# A nanobody meets glucosamine 6-phosphate N-acetyltransferase

The target is glucosamine 6-phosphate N-acetyltransferase from the plant order Alismatales.

Target sequence: MEDEIPKHNHDREVDGDLLIRRLEVTDKSKGFLKVLSQLSPCDSISDSEFLTQFSLICSHGDDHVIAVVEDRKSGKIVATGSVFVEKKFIHGCSKVGHIEDVVVDRESRGKKLGQMVLNYLVEHAKKMDCYKVILDSLVDTAGFYKKNGFVEKDVHLVMYF

Starting nanobody: DVQLVESGGGLVQPGGSLRLSCAASGDISSINFMGWYRQAPGKQRELVATIVSRSGVLYADSVKGRFTISRDNAKNTVYLQMNSLRPEDTAVYYCNALEIKGGGIIVNYWGQGTLVTVSS

The two are predicted to dock like this:
Amino acid sequence: MEDEIPKHNHDREVDGDLLIRRLEVTDKSKGFLKVLSQLSPCDSISDSEFLTQFSLICSHGDDHVIAVVEDRKSGKIVATGSVFVEKKFIHGCSKVGHIEDVVVDRESRGKKLGQMVLNYLVEHAKKMDCYKVILDSLVDTAGFYKKNGFVEKDVHLVMYF
Amino acid sequence: DVQLVESGGGLVQPGGSLRLSCAASGDISSINFMGWYRQAPGKQRELVATIVSRSGVLYADSVKGRFTISRDNAKNTVYLQMNSLRPEDTAVYYCNALEIKGGGIIVNYWGQGTLVTVSS
């Protein structure tokens, strides 16, 4: 089988030993879920569940991007974040980017990894012609996002099932 | 449409080896992943190994270091080399091909399965 998921070389950015790129299926073995679980439980996902979910996300192409930062020295994932592009009728059939699941490995502080992930996702939303990008933030982390151009706009409301 | 034909199953003693083969035919240009799953009696089907064209391989933890997946692109065939076999590896092994169609849709293709029995 010679087919593979297309890769866009312009989607890879290097900063010293750090590589930011889209999630690859093999990133499960590079600690991706261990980093993500620092945000919320996900480290019990089986290999088949991971492959299925990865494939479903990939089926949305550029509308659903998971970015990872790989430390090339260790070969490990040290940060991640995602953006989903919502198509809308308002604003002349425009688009809104939704940033979710931004997490930096707690042992990799001081490398501006959160900013690196955020910039990558915001640039993707811009390339998709989104008229805005939005996220929800904890009070303790809101300062980070405000330093990166976000402003408070609305309240976040949730209904759990 | 995609057809998958497995071969290589059989009876083997603990510590032995088997090599499974899966030949793919049909509209295979759109296949993203190929690999092997297994299902033991009374258990759910589980991933054993999967291979992507150039991104490497994913192995279940229970088989790492013992099993090797490989691909012969000229023959459109995927192999599973199973070494140091244990009774716990006894299962029906299924070849799988996964196609990412887009728009929230994925398609899995399955072979009919080949029985591997590891017993004294």

The site spans the target's N-terminal loop, a patch at Val25 and Thr26, and a helical stretch from Asp47 to His60. Nanobody numbering runs sequentially along the chain, without an antibody scheme. Every structure and binding outcome here is computed, and none has been measured.

Each mutation is made in the nanobody and compared with the working design, the best so far, which is initially the starting sequence.

## CDR3 and CDR1

Problem: What does Ile100→Val do in CDR3?

Solution: Ile100→Val is predicted to weaken binding sharply. Isoleucine packs against target Ile5, Ser55, Cys58 and Ser59, while valine keeps only the serines. The pose shifts, and binder Gly103 loses its backbone hydrogen bond to target Ser59. Isoleucine's extra carbon probably helps seat the loop.

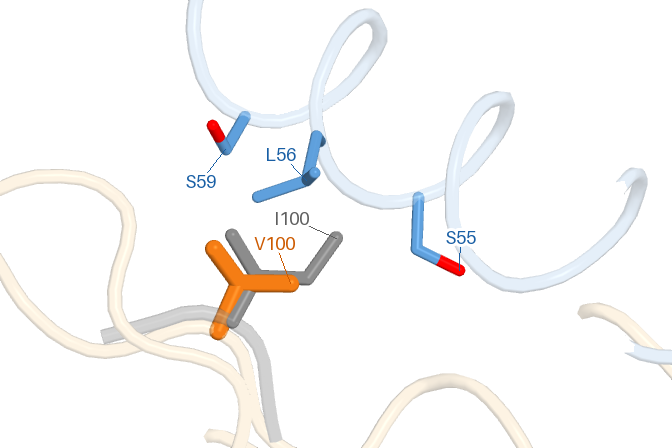
Ile100→Val beside target Ser55, Leu56 and Ser59, with the old side chain gray, the new one orange and target residues blue. In every panel, a dashed line is a polar contact in that particular model; some don't hold up in repeat predictions, and the text doesn't count them.

Problem: How does Asn32→Met fare in CDR1?

Solution: With Asn32→Met, predicted binding is far weaker. Asparagine only grazes target Asp3, Glu4 and Ile5, and the mutant cannot be placed with confidence. Such light contacts do not explain the size of the loss.

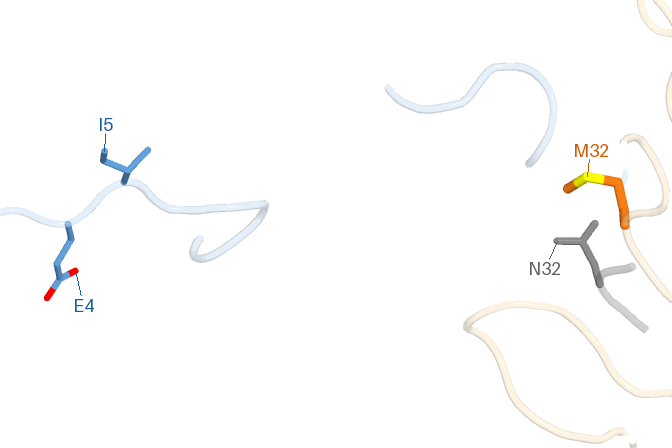
Asn32→Met near target Glu4 and Ile5.

Problem: What follows from Gly104→Asp in CDR3?

Solution: Gly104→Asp is predicted to weaken binding greatly. Glycine's backbone hydrogen-bonds to target Ser59, whereas the mutant has no reliable pose. Glycine allows backbone angles that other residues resist, and this loop may need them.

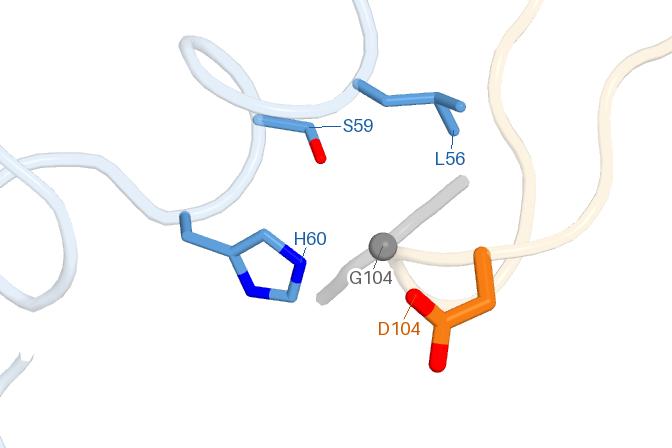
Gly104→Asp with target Leu56, Ser59 and His60.

Problem: How does the polar swap Ile100→Gln play out?

Solution: Predicted binding falls steeply with Ile100→Gln. No trustworthy pose emerges to replace isoleucine's packing on target Ile5 and the helix. A flexible side chain ending in an amide is probably a poor substitute for branched hydrocarbon here.

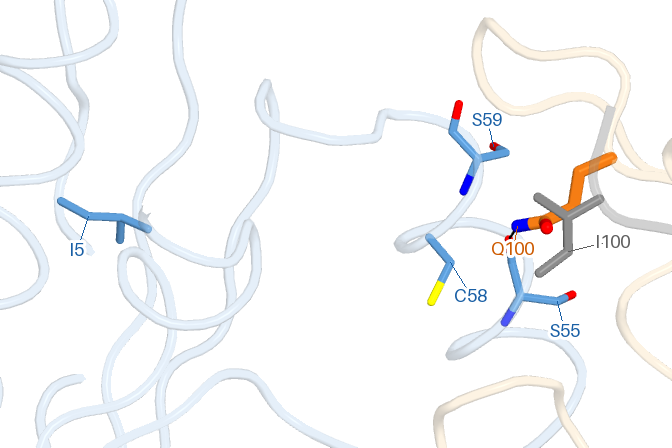
Ile100→Gln among target Ile5, Ser55, Cys58 and Ser59.

## Around the edges of the interface

Problem: What does Ser55→Gly do in the nanobody's CDR2?

Solution: Ser55→Gly is predicted to weaken binding substantially. This serine has no steady target contact, yet the mutant's placement becomes uncertain. The contacts offer no explanation, though glycine might loosen the loop.

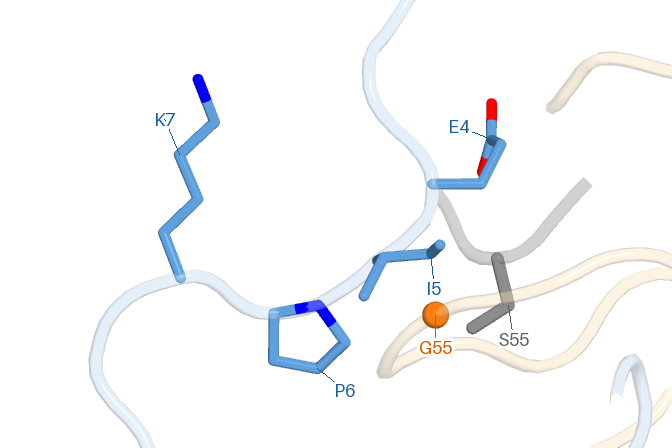
Binder Ser55→Gly near target Glu4, Ile5, Pro6 and Lys7.

Problem: What happens when Asn32→Lys adds a positive charge?

Solution: Asn32→Lys leaves predicted binding about the same, and asparagine stays. Despite nearby target Asp3 and Glu4, lysine finds no steady partner, and binder Val52 loses contact with target Val25. Since lysine is tolerated, length alone cannot explain the methionine result.

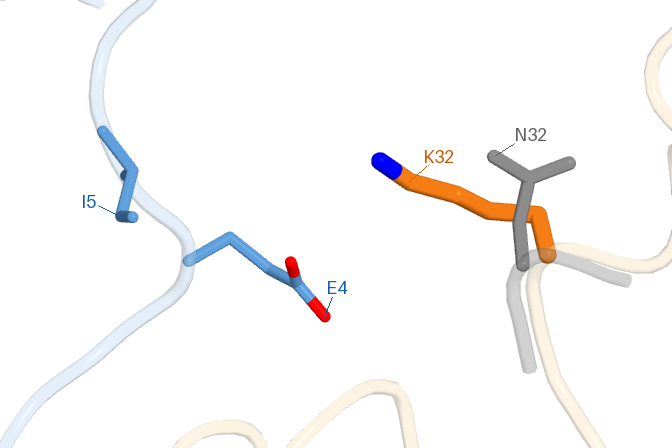
Asn32→Lys beside target Glu4 and Ile5.

Problem: How does Ile106→Val affect CDR3?

Solution: Ile106→Val brings a large predicted loss of binding. Isoleucine lies against target Thr52, Ser55 and Leu56, while the valine mutant yields no dependable pose. The shorter side chain may cover too little of the helix.

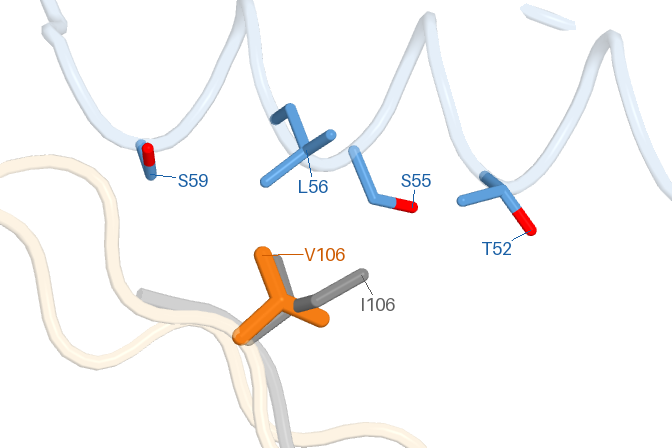
Ile106→Val with target Thr52, Ser55, Leu56 and Ser59.

## Near the target's N-terminus

Problem: What comes of Met34→Ile in CDR1?

Solution: Met34→Ile is predicted to strengthen binding, and this mutant becomes the working design. Methionine has no steady target contact, but isoleucine packs against target Met1. That nonpolar pairing may explain the gain, as might a firmer CDR1. It comes despite lost packing of binder Phe33 on target Val25, and of binder Thr50 and Leu98 on target Leu51.

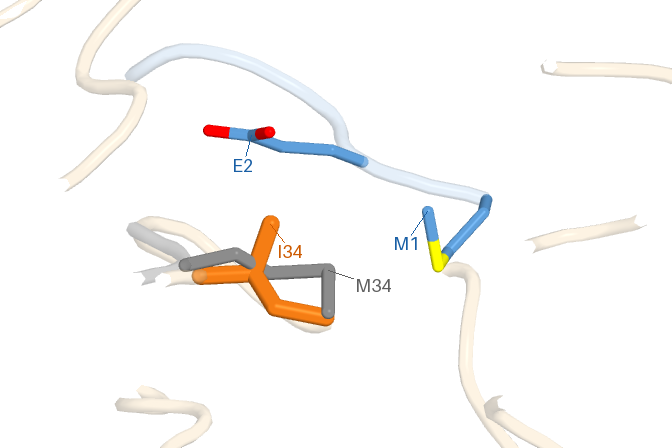
Met34→Ile near target Met1 and Glu2.

Problem: What does Ser53→Ile do in CDR2?

Solution: Ser53→Ile is expected to weaken binding considerably. In the working design, serine just brushes target Glu2, and with isoleucine the complex is no longer confidently modelled. A bulky, oily group may suit this acidic stretch poorly.

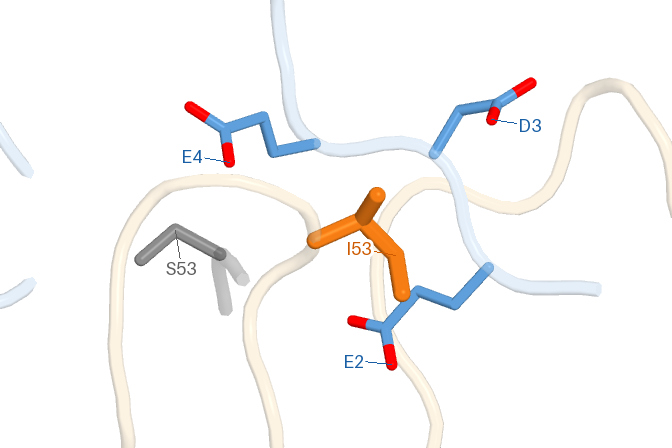
Ser53→Ile with target Glu2, Asp3 and Glu4.

Problem: How does Ile34→Arg compare?

Solution: Binding is predicted to be much weaker with Ile34→Arg. Isoleucine's packing on target Met1 gives way to an uncertain pose. Methionine and isoleucine are both nonpolar, so arginine's charge and bulk are plausible culprits.

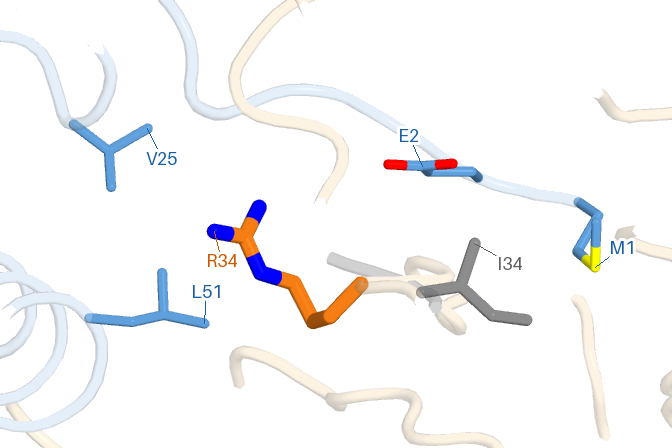
Ile34→Arg with target Met1, Glu2, Val25 and Leu51.

## The helix end at target Ser59

Problem: What is the effect of Ile100→Pro?

Solution: Ile100→Pro is predicted to weaken binding severely. Proline keeps target Ser59 but gives up Ile5, Ser55 and Cys58. As the pose shifts, binder Phe33 leaves target Ile5 and picks up Ser55 and Cys58. Together with valine and glutamine, this suggests the position needs both reach and nonpolar character.

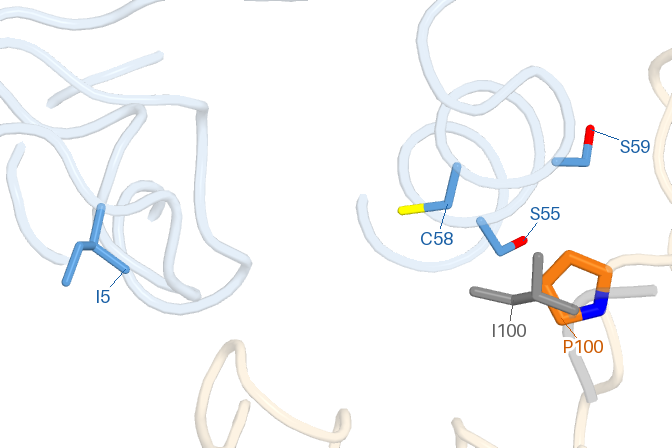
Ile100→Pro among target Ile5, Ser55, Cys58 and Ser59.

Problem: Where does Gly104→Arg lead?

Solution: Gly104→Arg weakens predicted binding by a wide margin. The nanobody adopts a different pose, exchanging glycine's hydrogen bond to target Ser59 for salt bridges with target Asp11 and Asp62. The arginine also lies near the like charge of target Arg22. Both charges now fare badly here, suggesting that glycine's size or flexibility is what matters.

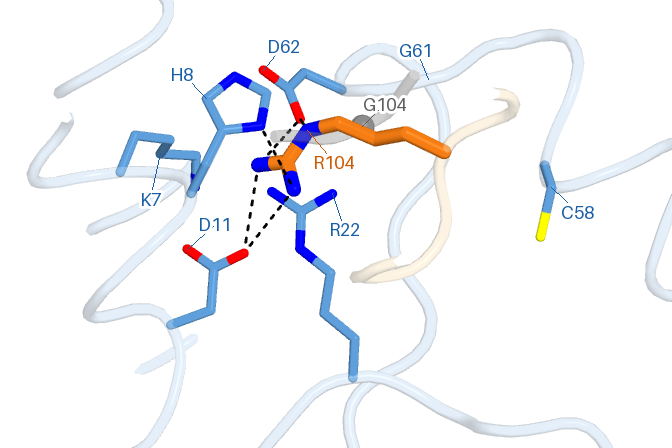
Gly104→Arg with target Asp11, Arg22, Cys58 and Asp62.

## CDR1 between the helix and the N-terminal loop

Problem: What happens with Phe33→Ile?

Solution: Phe33→Ile has little effect on predicted binding, and phenylalanine stays. The ring touches target Ile5, Leu51 and Phe54, whereas isoleucine keeps only Leu51. In the shifted pose, binder Leu98 and Ile100 lose some packing, while binder Leu47 and Thr50 gain target Leu51. Binder Ser55 also hydrogen-bonds to the backbone of target Val25, and these gains may offset the losses.

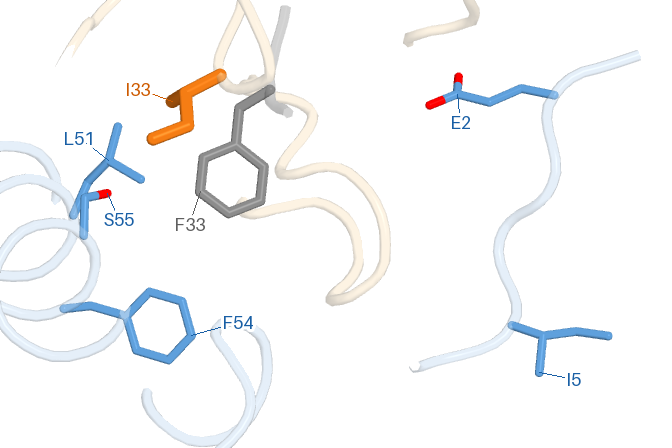
Phe33→Ile with target Ile5, Leu51 and Phe54.

Problem: What does the isomer swap Ile28→Leu do?

Solution: A large drop in predicted binding follows Ile28→Leu. Isoleucine only skims target Met1, and the leucine mutant has no convincing placement. That faint contact hardly explains the drop, though altered branching might reshape CDR1.

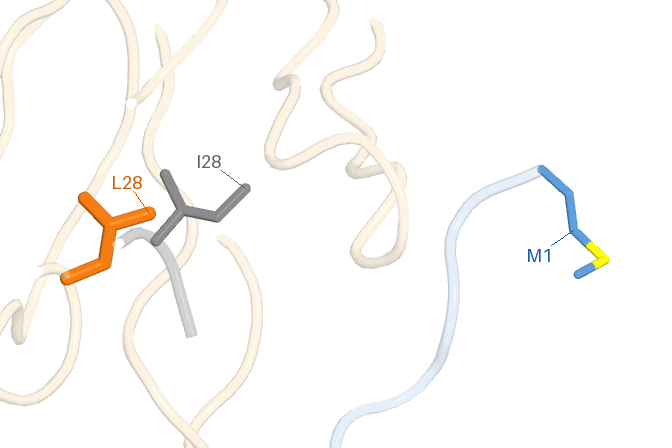
Ile28→Leu near target Met1.

Problem: How does Phe33→Leu fare?

Solution: Phe33→Leu is predicted to weaken binding drastically. Like isoleucine, leucine keeps only target Leu51, and the pose shifts with many of the same gains and losses. Here, however, binder Val52 picks up target Phe54, and the hydrogen bond to target Val25 does not appear. That difference may matter, but losing the ring cannot be the whole explanation.

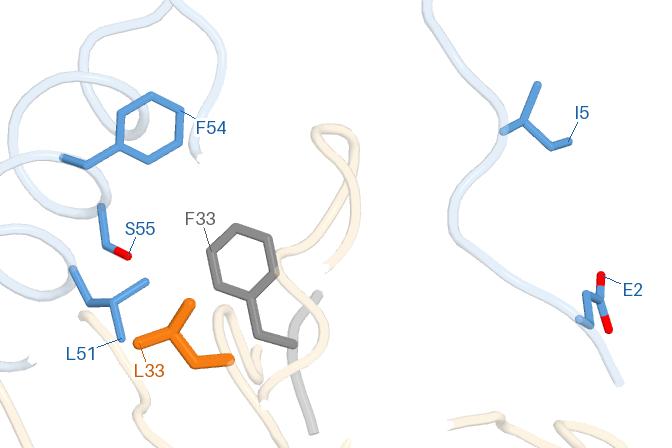
Phe33→Leu with target Ile5, Leu51 and Phe54.

## CDR2 and target Val25

Problem: What does Val52→Tyr do?

Solution: Val52→Tyr is predicted to strengthen binding and joins the working design. Valine touches only target Val25, while tyrosine spans Ile5, Val25 and Thr26. Binder Phe33 regains target Val25, although binder Ile100 lets go of target Ile5. The broad ring probably helps by bridging the N-terminal loop and the Val25 patch.

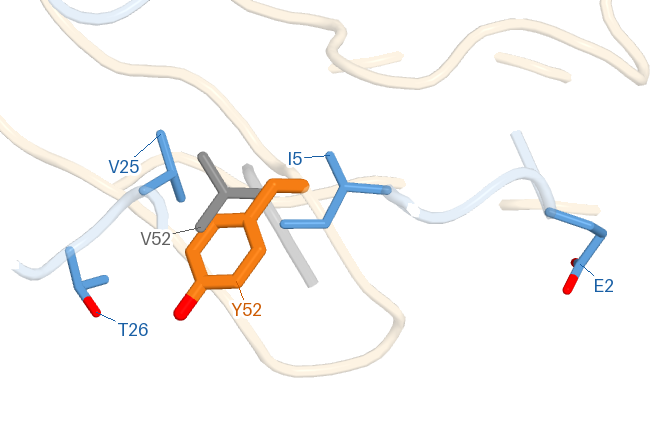
Val52→Tyr with target Ile5, Val25 and Thr26.

## What this target wants

The best design overall carries Met34→Ile/Val52→Tyr. Its interface is confidently modelled, and its predicted binding is far stronger than that of the starting nanobody.

Final sequence: DVQLVESGGGLVQPGGSLRLSCAASGDISSINFIGWYRQAPGKQRELVATIYSRSGVLYADSVKGRFTISRDNAKNTVYLQMNSLRPEDTAVYYCNALEIKGGGIIVNYWGQGTLVTVSS

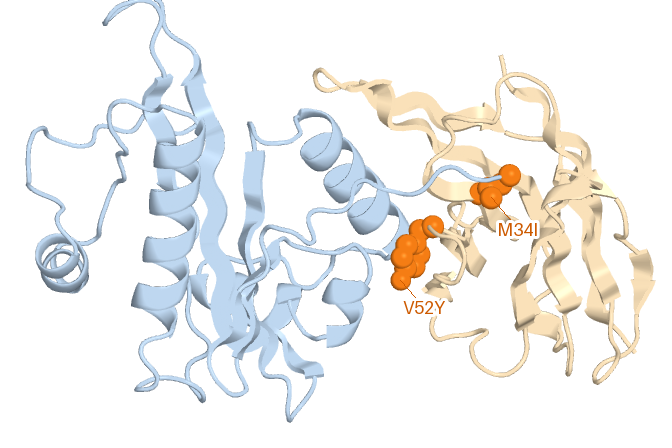
The final complex, with the target pale blue, the nanobody pale orange and the Met34→Ile/Val52→Tyr side chains as orange spheres.

The predictions favor nonpolar packing along the helix. Binder Ile100 covers target Ser55, Cys58 and Ser59, while binder Ile106 covers Ser55 and Leu56, and neither tolerates shortening to valine. Binder Leu47 and Leu98 also lie on the helix but were not varied. Binder Gly103 and Gly104 use their backbones to hydrogen-bond to target Ser59.

Around target Ile5 and Val25, the models favor a broad ring at binder position 52. Beside it, binder Phe33 also reaches target Leu51 and Phe54, though isoleucine did about as well before the tyrosine arrived. Position 34 does best with a branched, nonpolar isoleucine, which meets target Met1.

The predictions argue against charge at binder positions 34 and 104, glutamine or proline at 100, leucine at 33 and methionine at 32. They also favor keeping binder Ile28, Ser53 and Ser55, where slight or absent contact with the target is no sign that a residue is free to change.